Engineer: The target is an ANTAR domain-containing protein from Thiomonas: MISRLEAAQRVIAMARLGRKPTRDAARQTLDMIDLAENQLKRHSGSGVFDLSAARAAAAVLALDHLPNEATCIGAVRVLGWTISQLRENDPA

The starting minibinder is: SIDYENFTEEDAERLKEQYKNSSDPIEDMIAFLAKFPEGMEALLDVIDEAEEDEDLSDDEIEKKLYKVSTKNMEILLRQAKRRKAAA

Modelled complex:
Amino acid sequence: MISRLEAAQRVIAMARLGRKPTRDAARQTLDMIDLAENQLKRHSGSGVFDLSAARAAAAVLALDHLPNEATCIGAVRVLGWTISQLRENDPA
Amino acid sequence: SIDYENFTEEDAERLKEQYKNSSDPIEDMIAFLAKFPEGMEALLDVIDEAEEDEDLSDDEIEKKLYKVSTKNMEILLRQAKRRKAAA
């Protein structure tokens, strides 16, 4: 899970710099975020983790657009926070 | 900040006005649809269509997103009315 979230974060960080992924990579990024959010809901319950900002950024990319800077920043931040929480909540 | 469990007609009108006046209405509609499961399903359908038809213009994508966004606003309004009636 963490490695998928880190991969998604890298794609969005590069998009902030103007580097568009392929359409397949954008769709894969969206799917990885959605899968991770569903897994988080099973572990922590609904409403604890909200990855919608990251999903929105990946969906913009999947439609062959670059998200604006604020969207990319918000997405990278929520992914970073989520990764940190996963490392703390499951240290073993 | 919209309460999707208590979505109101005022929220719907605010969003429609936002999209009308936005410099990037595609991104605004995606942000809305990504907030709830039914919206995300509709968004994925639009993405699937865009994958199948590489020649869709930004205008065509915007029209598709607006159509699904307004449909989902109606769904959210109906769901909010049911929750209020059940409480």

Analyst: All structures and binding effects here are computed predictions, not laboratory measurements.

Engineer: What does A31F do to the binder?

Analyst: It ranks about level with the start, which remains the current lead. Ala31 only grazes the target's Ala56, while phenylalanine rests against both Ala56 and Thr71. The ring seems to fit without adding much.

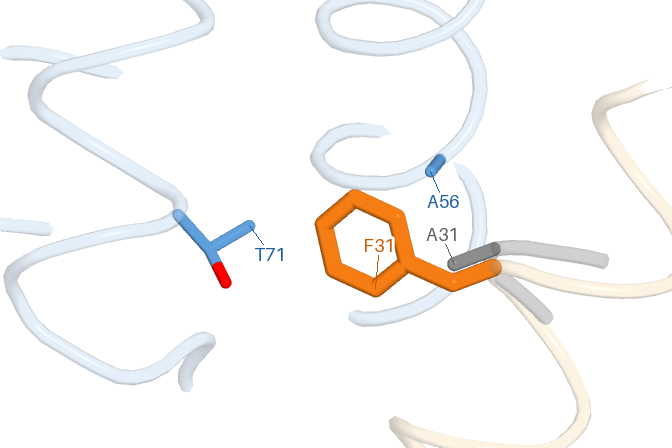
A31F beside target Ala56 and Thr71, with the old side chain gray, the new one orange and target residues blue. Dashes in these pictures mark polar contacts in a single prediction; only those that persist from model to model count as bonds in the text.

Engineer: And L43Y/A50W, in the binder's third helix?

Analyst: The pair is predicted to diminish binding. Leu43 originally sits against target Ala59, and the backbone of Ala50 hydrogen-bonds to target Arg23. The variant has no reliable placement, so crowding by either ring is only a guess.

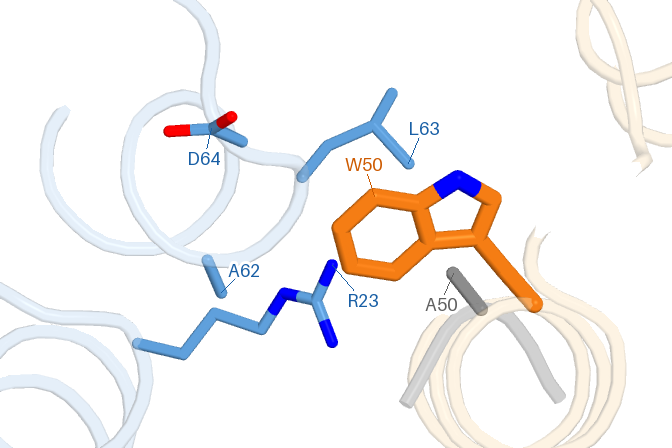
A50W with target Arg23, Ala62, Leu63 and Asp64.

Engineer: What about E51R?

Analyst: It ranks lower. Glu51 forms a salt bridge with the target's Arg27. An arginine could repel that partner, but the modelled complex is too uncertain to show this.

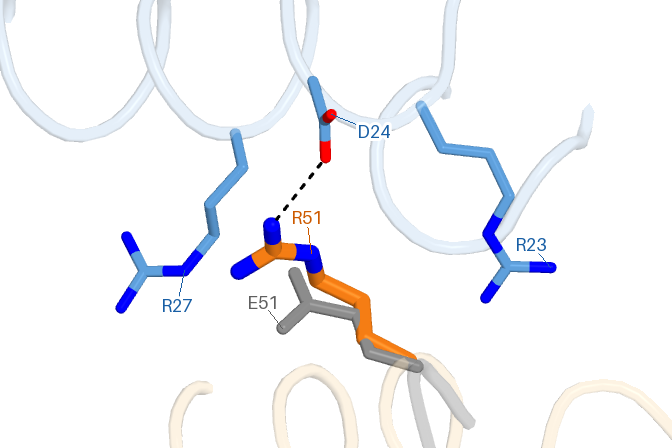
E51R with target Arg23, Asp24 and Arg27.

Engineer: How does L44Y/E54P fare?

Analyst: It ranks far higher and becomes the current lead. Leu44 hardly reaches the target's Arg27 and Leu30, whereas tyrosine lies against both and hydrogen-bonds to Asp31. In a binder loop, Pro54 brushes target Arg23, where Glu54 had no lasting contact. A ring with a polar tip plausibly suits that mixed greasy and charged patch, though the proline may also contribute.

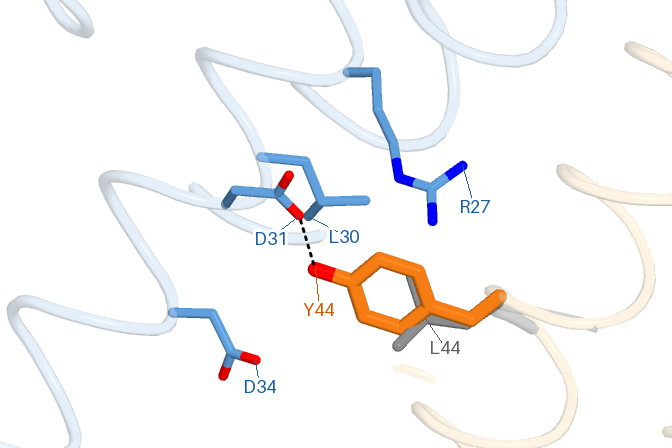
L44Y with target Arg27, Leu30, Asp31 and Asp34.

Engineer: What happens with A34S/K35F, in the second helix?

Analyst: Predicted binding is greatly diminished. Ser34 keeps alanine's backbone hydrogen bond to target Arg55 and its contact with Ala56. Phe35 leans on target Ser52 but cannot make the lysine's hydrogen bond to it. Losing that bond or partly burying a serine hydroxyl could be costly, and this variant cannot separate the two.

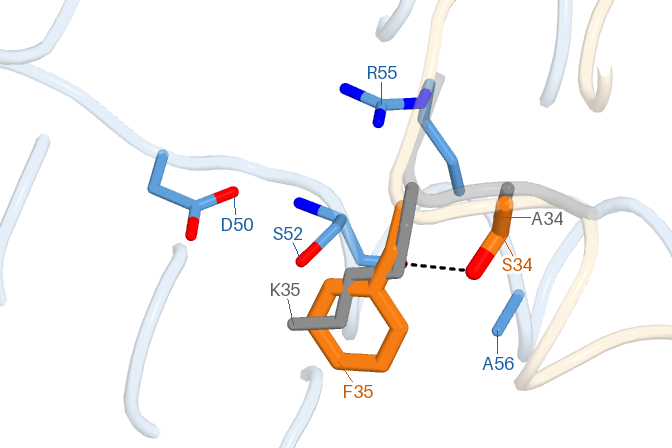
A34S/K35F with target Asp50, Ser52, Arg55 and Ala56.

Engineer: And V46Y?

Analyst: This one ranks below the current lead. Tyrosine settles against target Leu63, which valine only skims, but the binder's Asp58 loses its hold on target His65. The added bulk may disturb neighboring contacts.

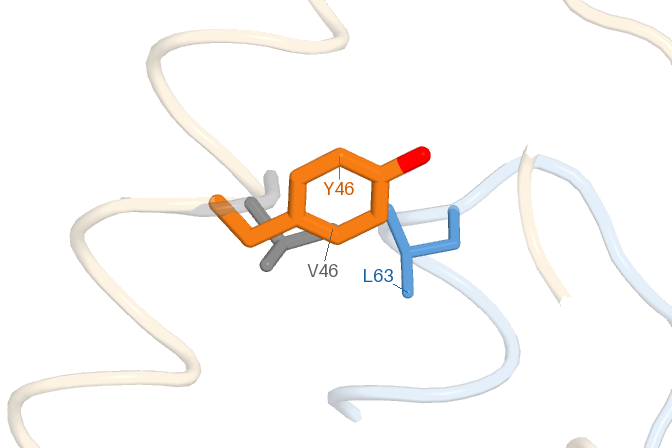
V46Y beside target Leu63.

Engineer: What does E27L change?

Analyst: It is predicted to diminish binding. The binder's Glu27 lies against target Val60, Pro67 and Asn68, and hydrogen-bonds to Thr71 and to Asn68, including its backbone. Leucine merely touches Thr71, which suggests this spot needs a hydrogen-bond acceptor.

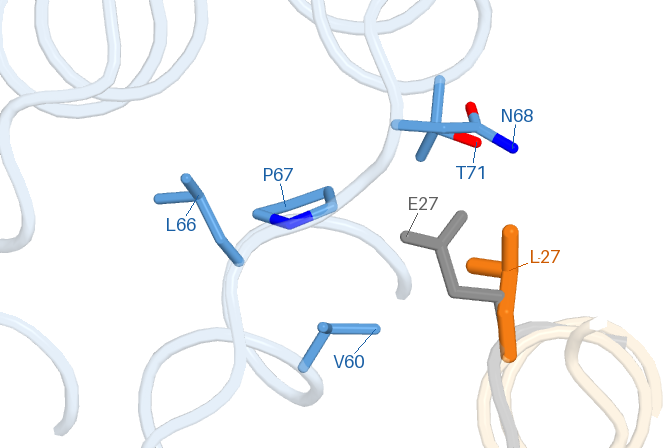
E27L with target Val60, Leu66, Pro67, Asn68 and Thr71.

Engineer: How about A50Y?

Analyst: A boost in binding is predicted, making this the current lead. Alanine's backbone hydrogen bond to target Arg23 gives way to a ring lying against Leu63 and Asp64, and the binder's Pro54 now rests on Arg23. Tyrosine probably covers surface that alanine is too short to reach.

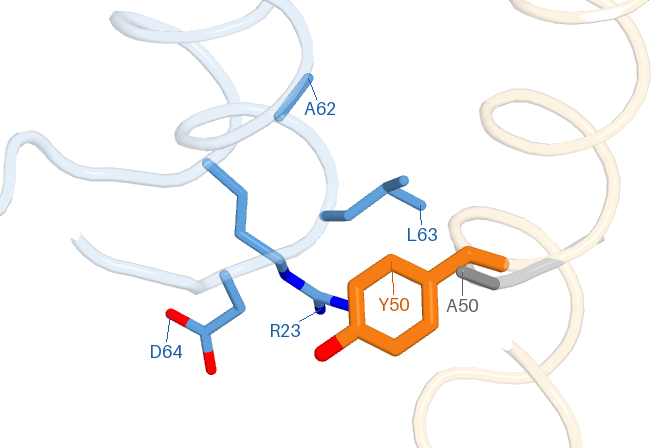
A50Y with target Arg23, Ala62, Leu63 and Asp64.

Engineer: And I30V, in the second helix?

Analyst: The ranking is essentially unchanged, so Ile30 stays. Isoleucine touches the target's Ala56, Ala59, Val60 and Leu63. The shorter valine retains Ala56 and Val60, which appears sufficient.

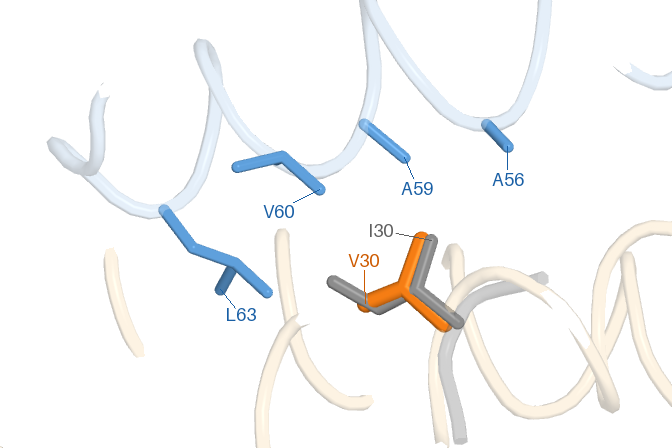
I30V with target Ala56, Ala59, Val60 and Leu63.

Engineer: What comes of A34V?

Analyst: It ranks higher and takes over as the current lead. Valine preserves the backbone hydrogen bond to target Arg55 and extends the packing from Ala56 to Ser52 and Arg55. The binder's Tyr44 also gains a hydrogen bond to target Asp34. A little more nonpolar bulk seems to improve the fit.

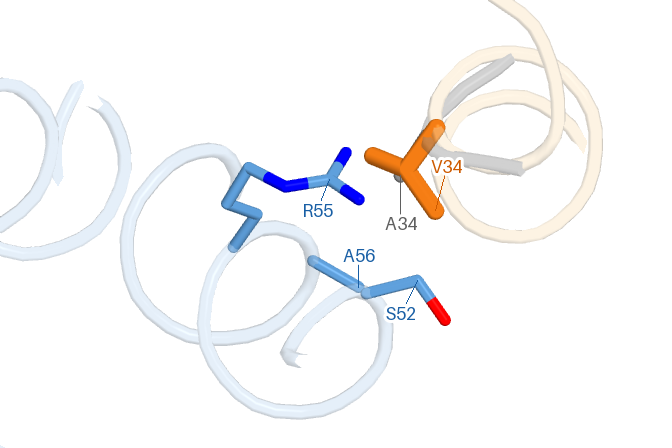
A34V with target Ser52, Arg55 and Ala56.

Engineer: What does E51K do?

Analyst: Predicted binding holds about steady, and Glu51 is kept. Lysine gives up the salt bridge to target Arg27 and only grazes Arg23. The binder's Tyr50 loses contacts too, while its Asp24 and Ile26 pick up target His65, perhaps compensating. Charge reversal alone therefore seems not to explain the earlier arginine result.

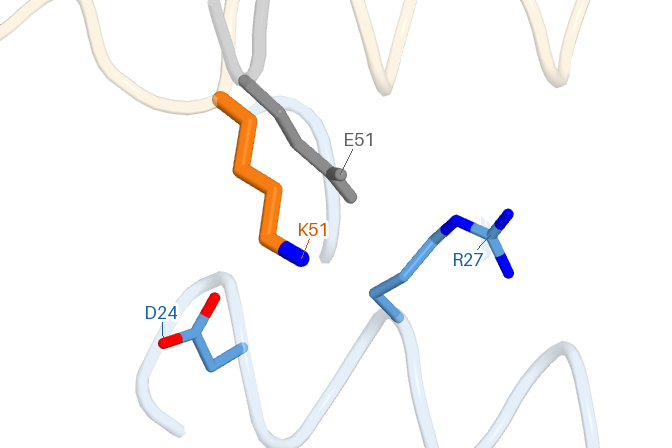
E51K with target Asp24 and Arg27.

Engineer: And I30V now that Val34 is present?

Analyst: Again it ranks about the same, and the current lead stands. Valine lets go of target Ala59 but holds Ala56 and Val60, so either branched side chain appears to serve.

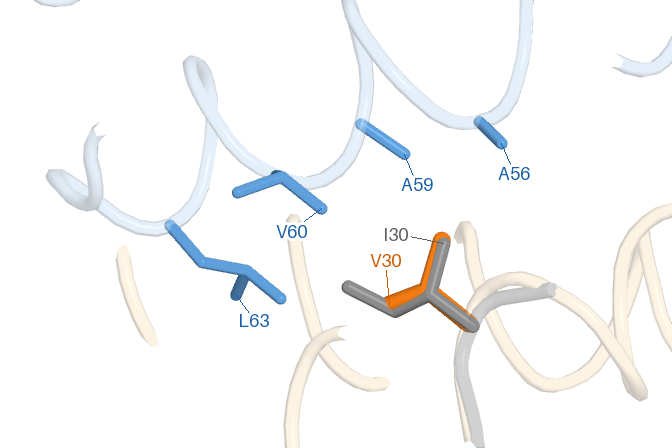
I30V with target Ala56, Ala59, Val60 and Leu63.

Engineer: How does Y44R/Y50A compare?

Analyst: It ranks lower. Arg44 replaces the ring's packing and hydrogen bonds with salt bridges to target Asp31 and Asp34, but brings positive charge close to target Arg27. Ala50 scarcely reaches the target's Arg23 and Leu63. Both substitutions remove aromatic packing, and the new salt bridges apparently do not make up for it.

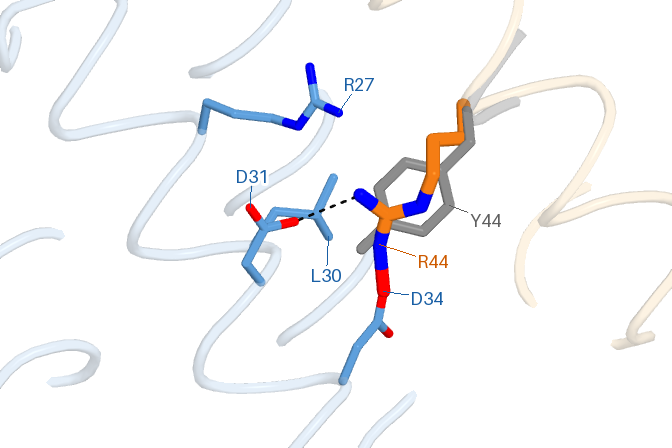
Y44R with target Arg27, Leu30, Asp31 and Asp34.

Engineer: What about V34I/Y50W?

Analyst: Together they are predicted to diminish binding. Ile34 keeps the backbone bond to target Arg55 but no longer packs against it. Trp50 meets the same target residues as tyrosine, Arg23, Leu63 and Asp64, while the binder's Ile47 slips off target Ala59. Either larger side chain might be shifting the fit.

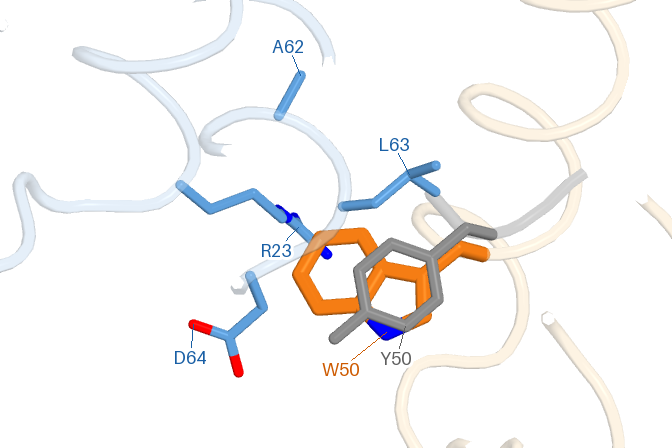
Y50W with target Arg23, Ala62, Leu63 and Asp64.

Engineer: And D45E/D58E?

Analyst: The ranking hardly moves, and neither is carried forward. Position 45 has no consistent target contact with either side chain. In the binder's fourth helix, Glu58 loses aspartate's hydrogen bond to target His65, so that bond looks dispensable.

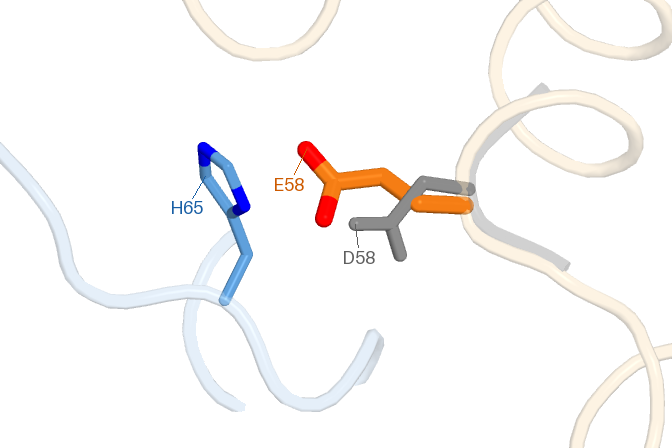
D58E beside target His65.

Engineer: What is the effect of K35D/Y50K?

Analyst: The variant ranks below the current lead. Asp35 loses lysine's hydrogen bond to target Ser52, and Lys50 touches only target Leu63, giving up the ring's contacts with Arg23 and Asp64. Either loss could account for the drop.

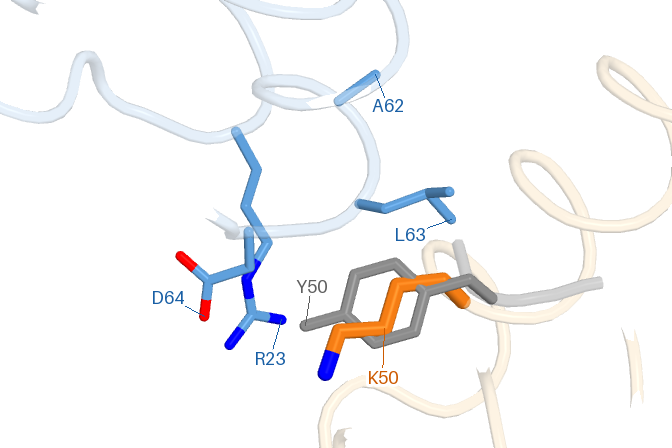
Y50K with target Arg23, Ala62, Leu63 and Asp64.

Engineer: How does M40L/D48E do?

Analyst: Diminished binding is predicted. Met40 spans the target's Leu30 and Arg55, but leucine reaches only Arg55. Glu48 loses aspartate's salt bridge to target Arg27, and the binder's Tyr44 loses its bond to target Asp31. Both substitutions are conservative, so exact length and shape probably matter for at least one.

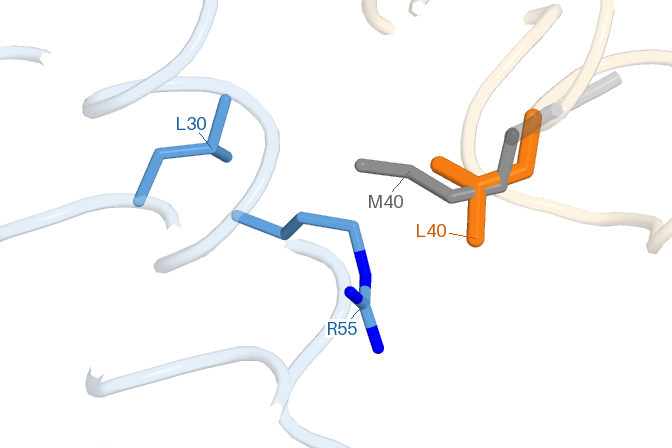
M40L with target Leu30 and Arg55.

Engineer: And Y44H?

Analyst: It ranks lower. Histidine keeps the contact with target Leu30 and the hydrogen bond to Asp34, but loses the packing on Arg27 and Asp34 and the bond to Asp31. As a lone substitution, it suggests that tyrosine's longer reach matters here.

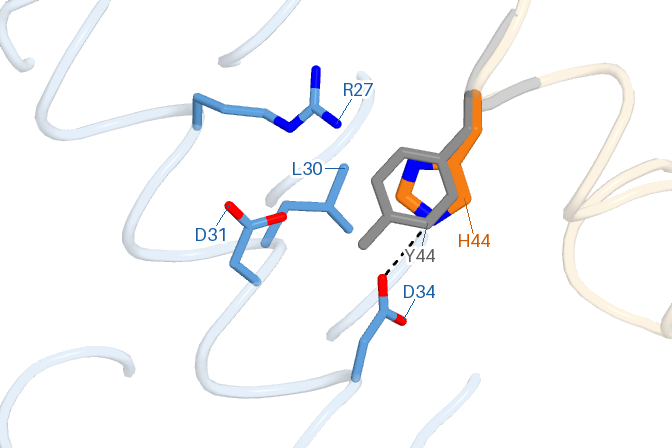
Y44H with target Arg27, Leu30, Asp31 and Asp34.

Engineer: Which design is best overall?

Analyst: The one carrying A34V/L44Y/A50Y/E54P, which ranks far higher than the start and has a confidently predicted interface: SIDYENFTEEDAERLKEQYKNSSDPIEDMIAFLVKFPEGMEALYDVIDEYEEDPDLSDDEIEKKLYKVSTKNMEILLRQAKRRKAAA

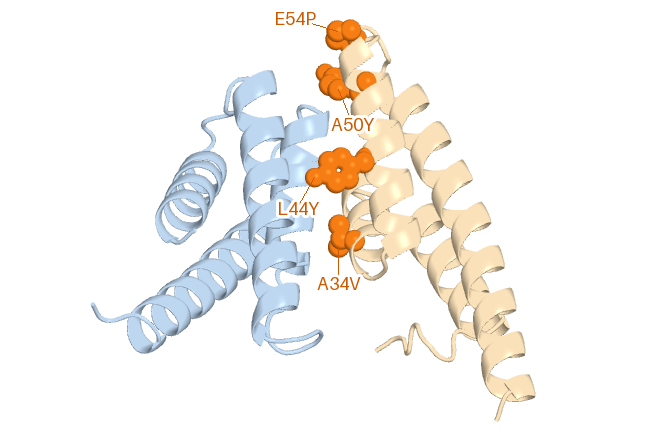
The final complex, with the target pale blue, the binder pale orange and side chains that differ from the start as orange spheres.

Engineer: What does this target want from a binder?

Analyst: The predictions favor a nonpolar center with polar anchors around it. The binder's Ile30, Leu43, Ile47 and Ile61 cover the target's surface from Ala56 to Leu63, with valine also tolerated at position 30. Position 34 favors a compact valine against target Ser52, Arg55 and Ala56.

Tyrosine is favored at position 44, lying on target Arg27 and Leu30 while bonding to Asp31 and Asp34. It is also favored at position 50, against target Arg23, Leu63 and Asp64, with the binder's Pro54 nearby.

Binder position 27 favors glutamate for its hydrogen bonds to target Asn68 and Thr71. The binder's Lys35, Met40 and Asp48 also look worth keeping, although each was changed only in pairs. The polar contacts of its Glu51 and Asp58 seem more negotiable.

The predictions argue against leucine at binder position 27, histidine at 44, tyrosine at 46 and arginine at 51. Tryptophan at 50 is suspect too, though it never appears alone. Extra bulk seems to help only where it reaches uncovered target surface while leaving the key contacts in place.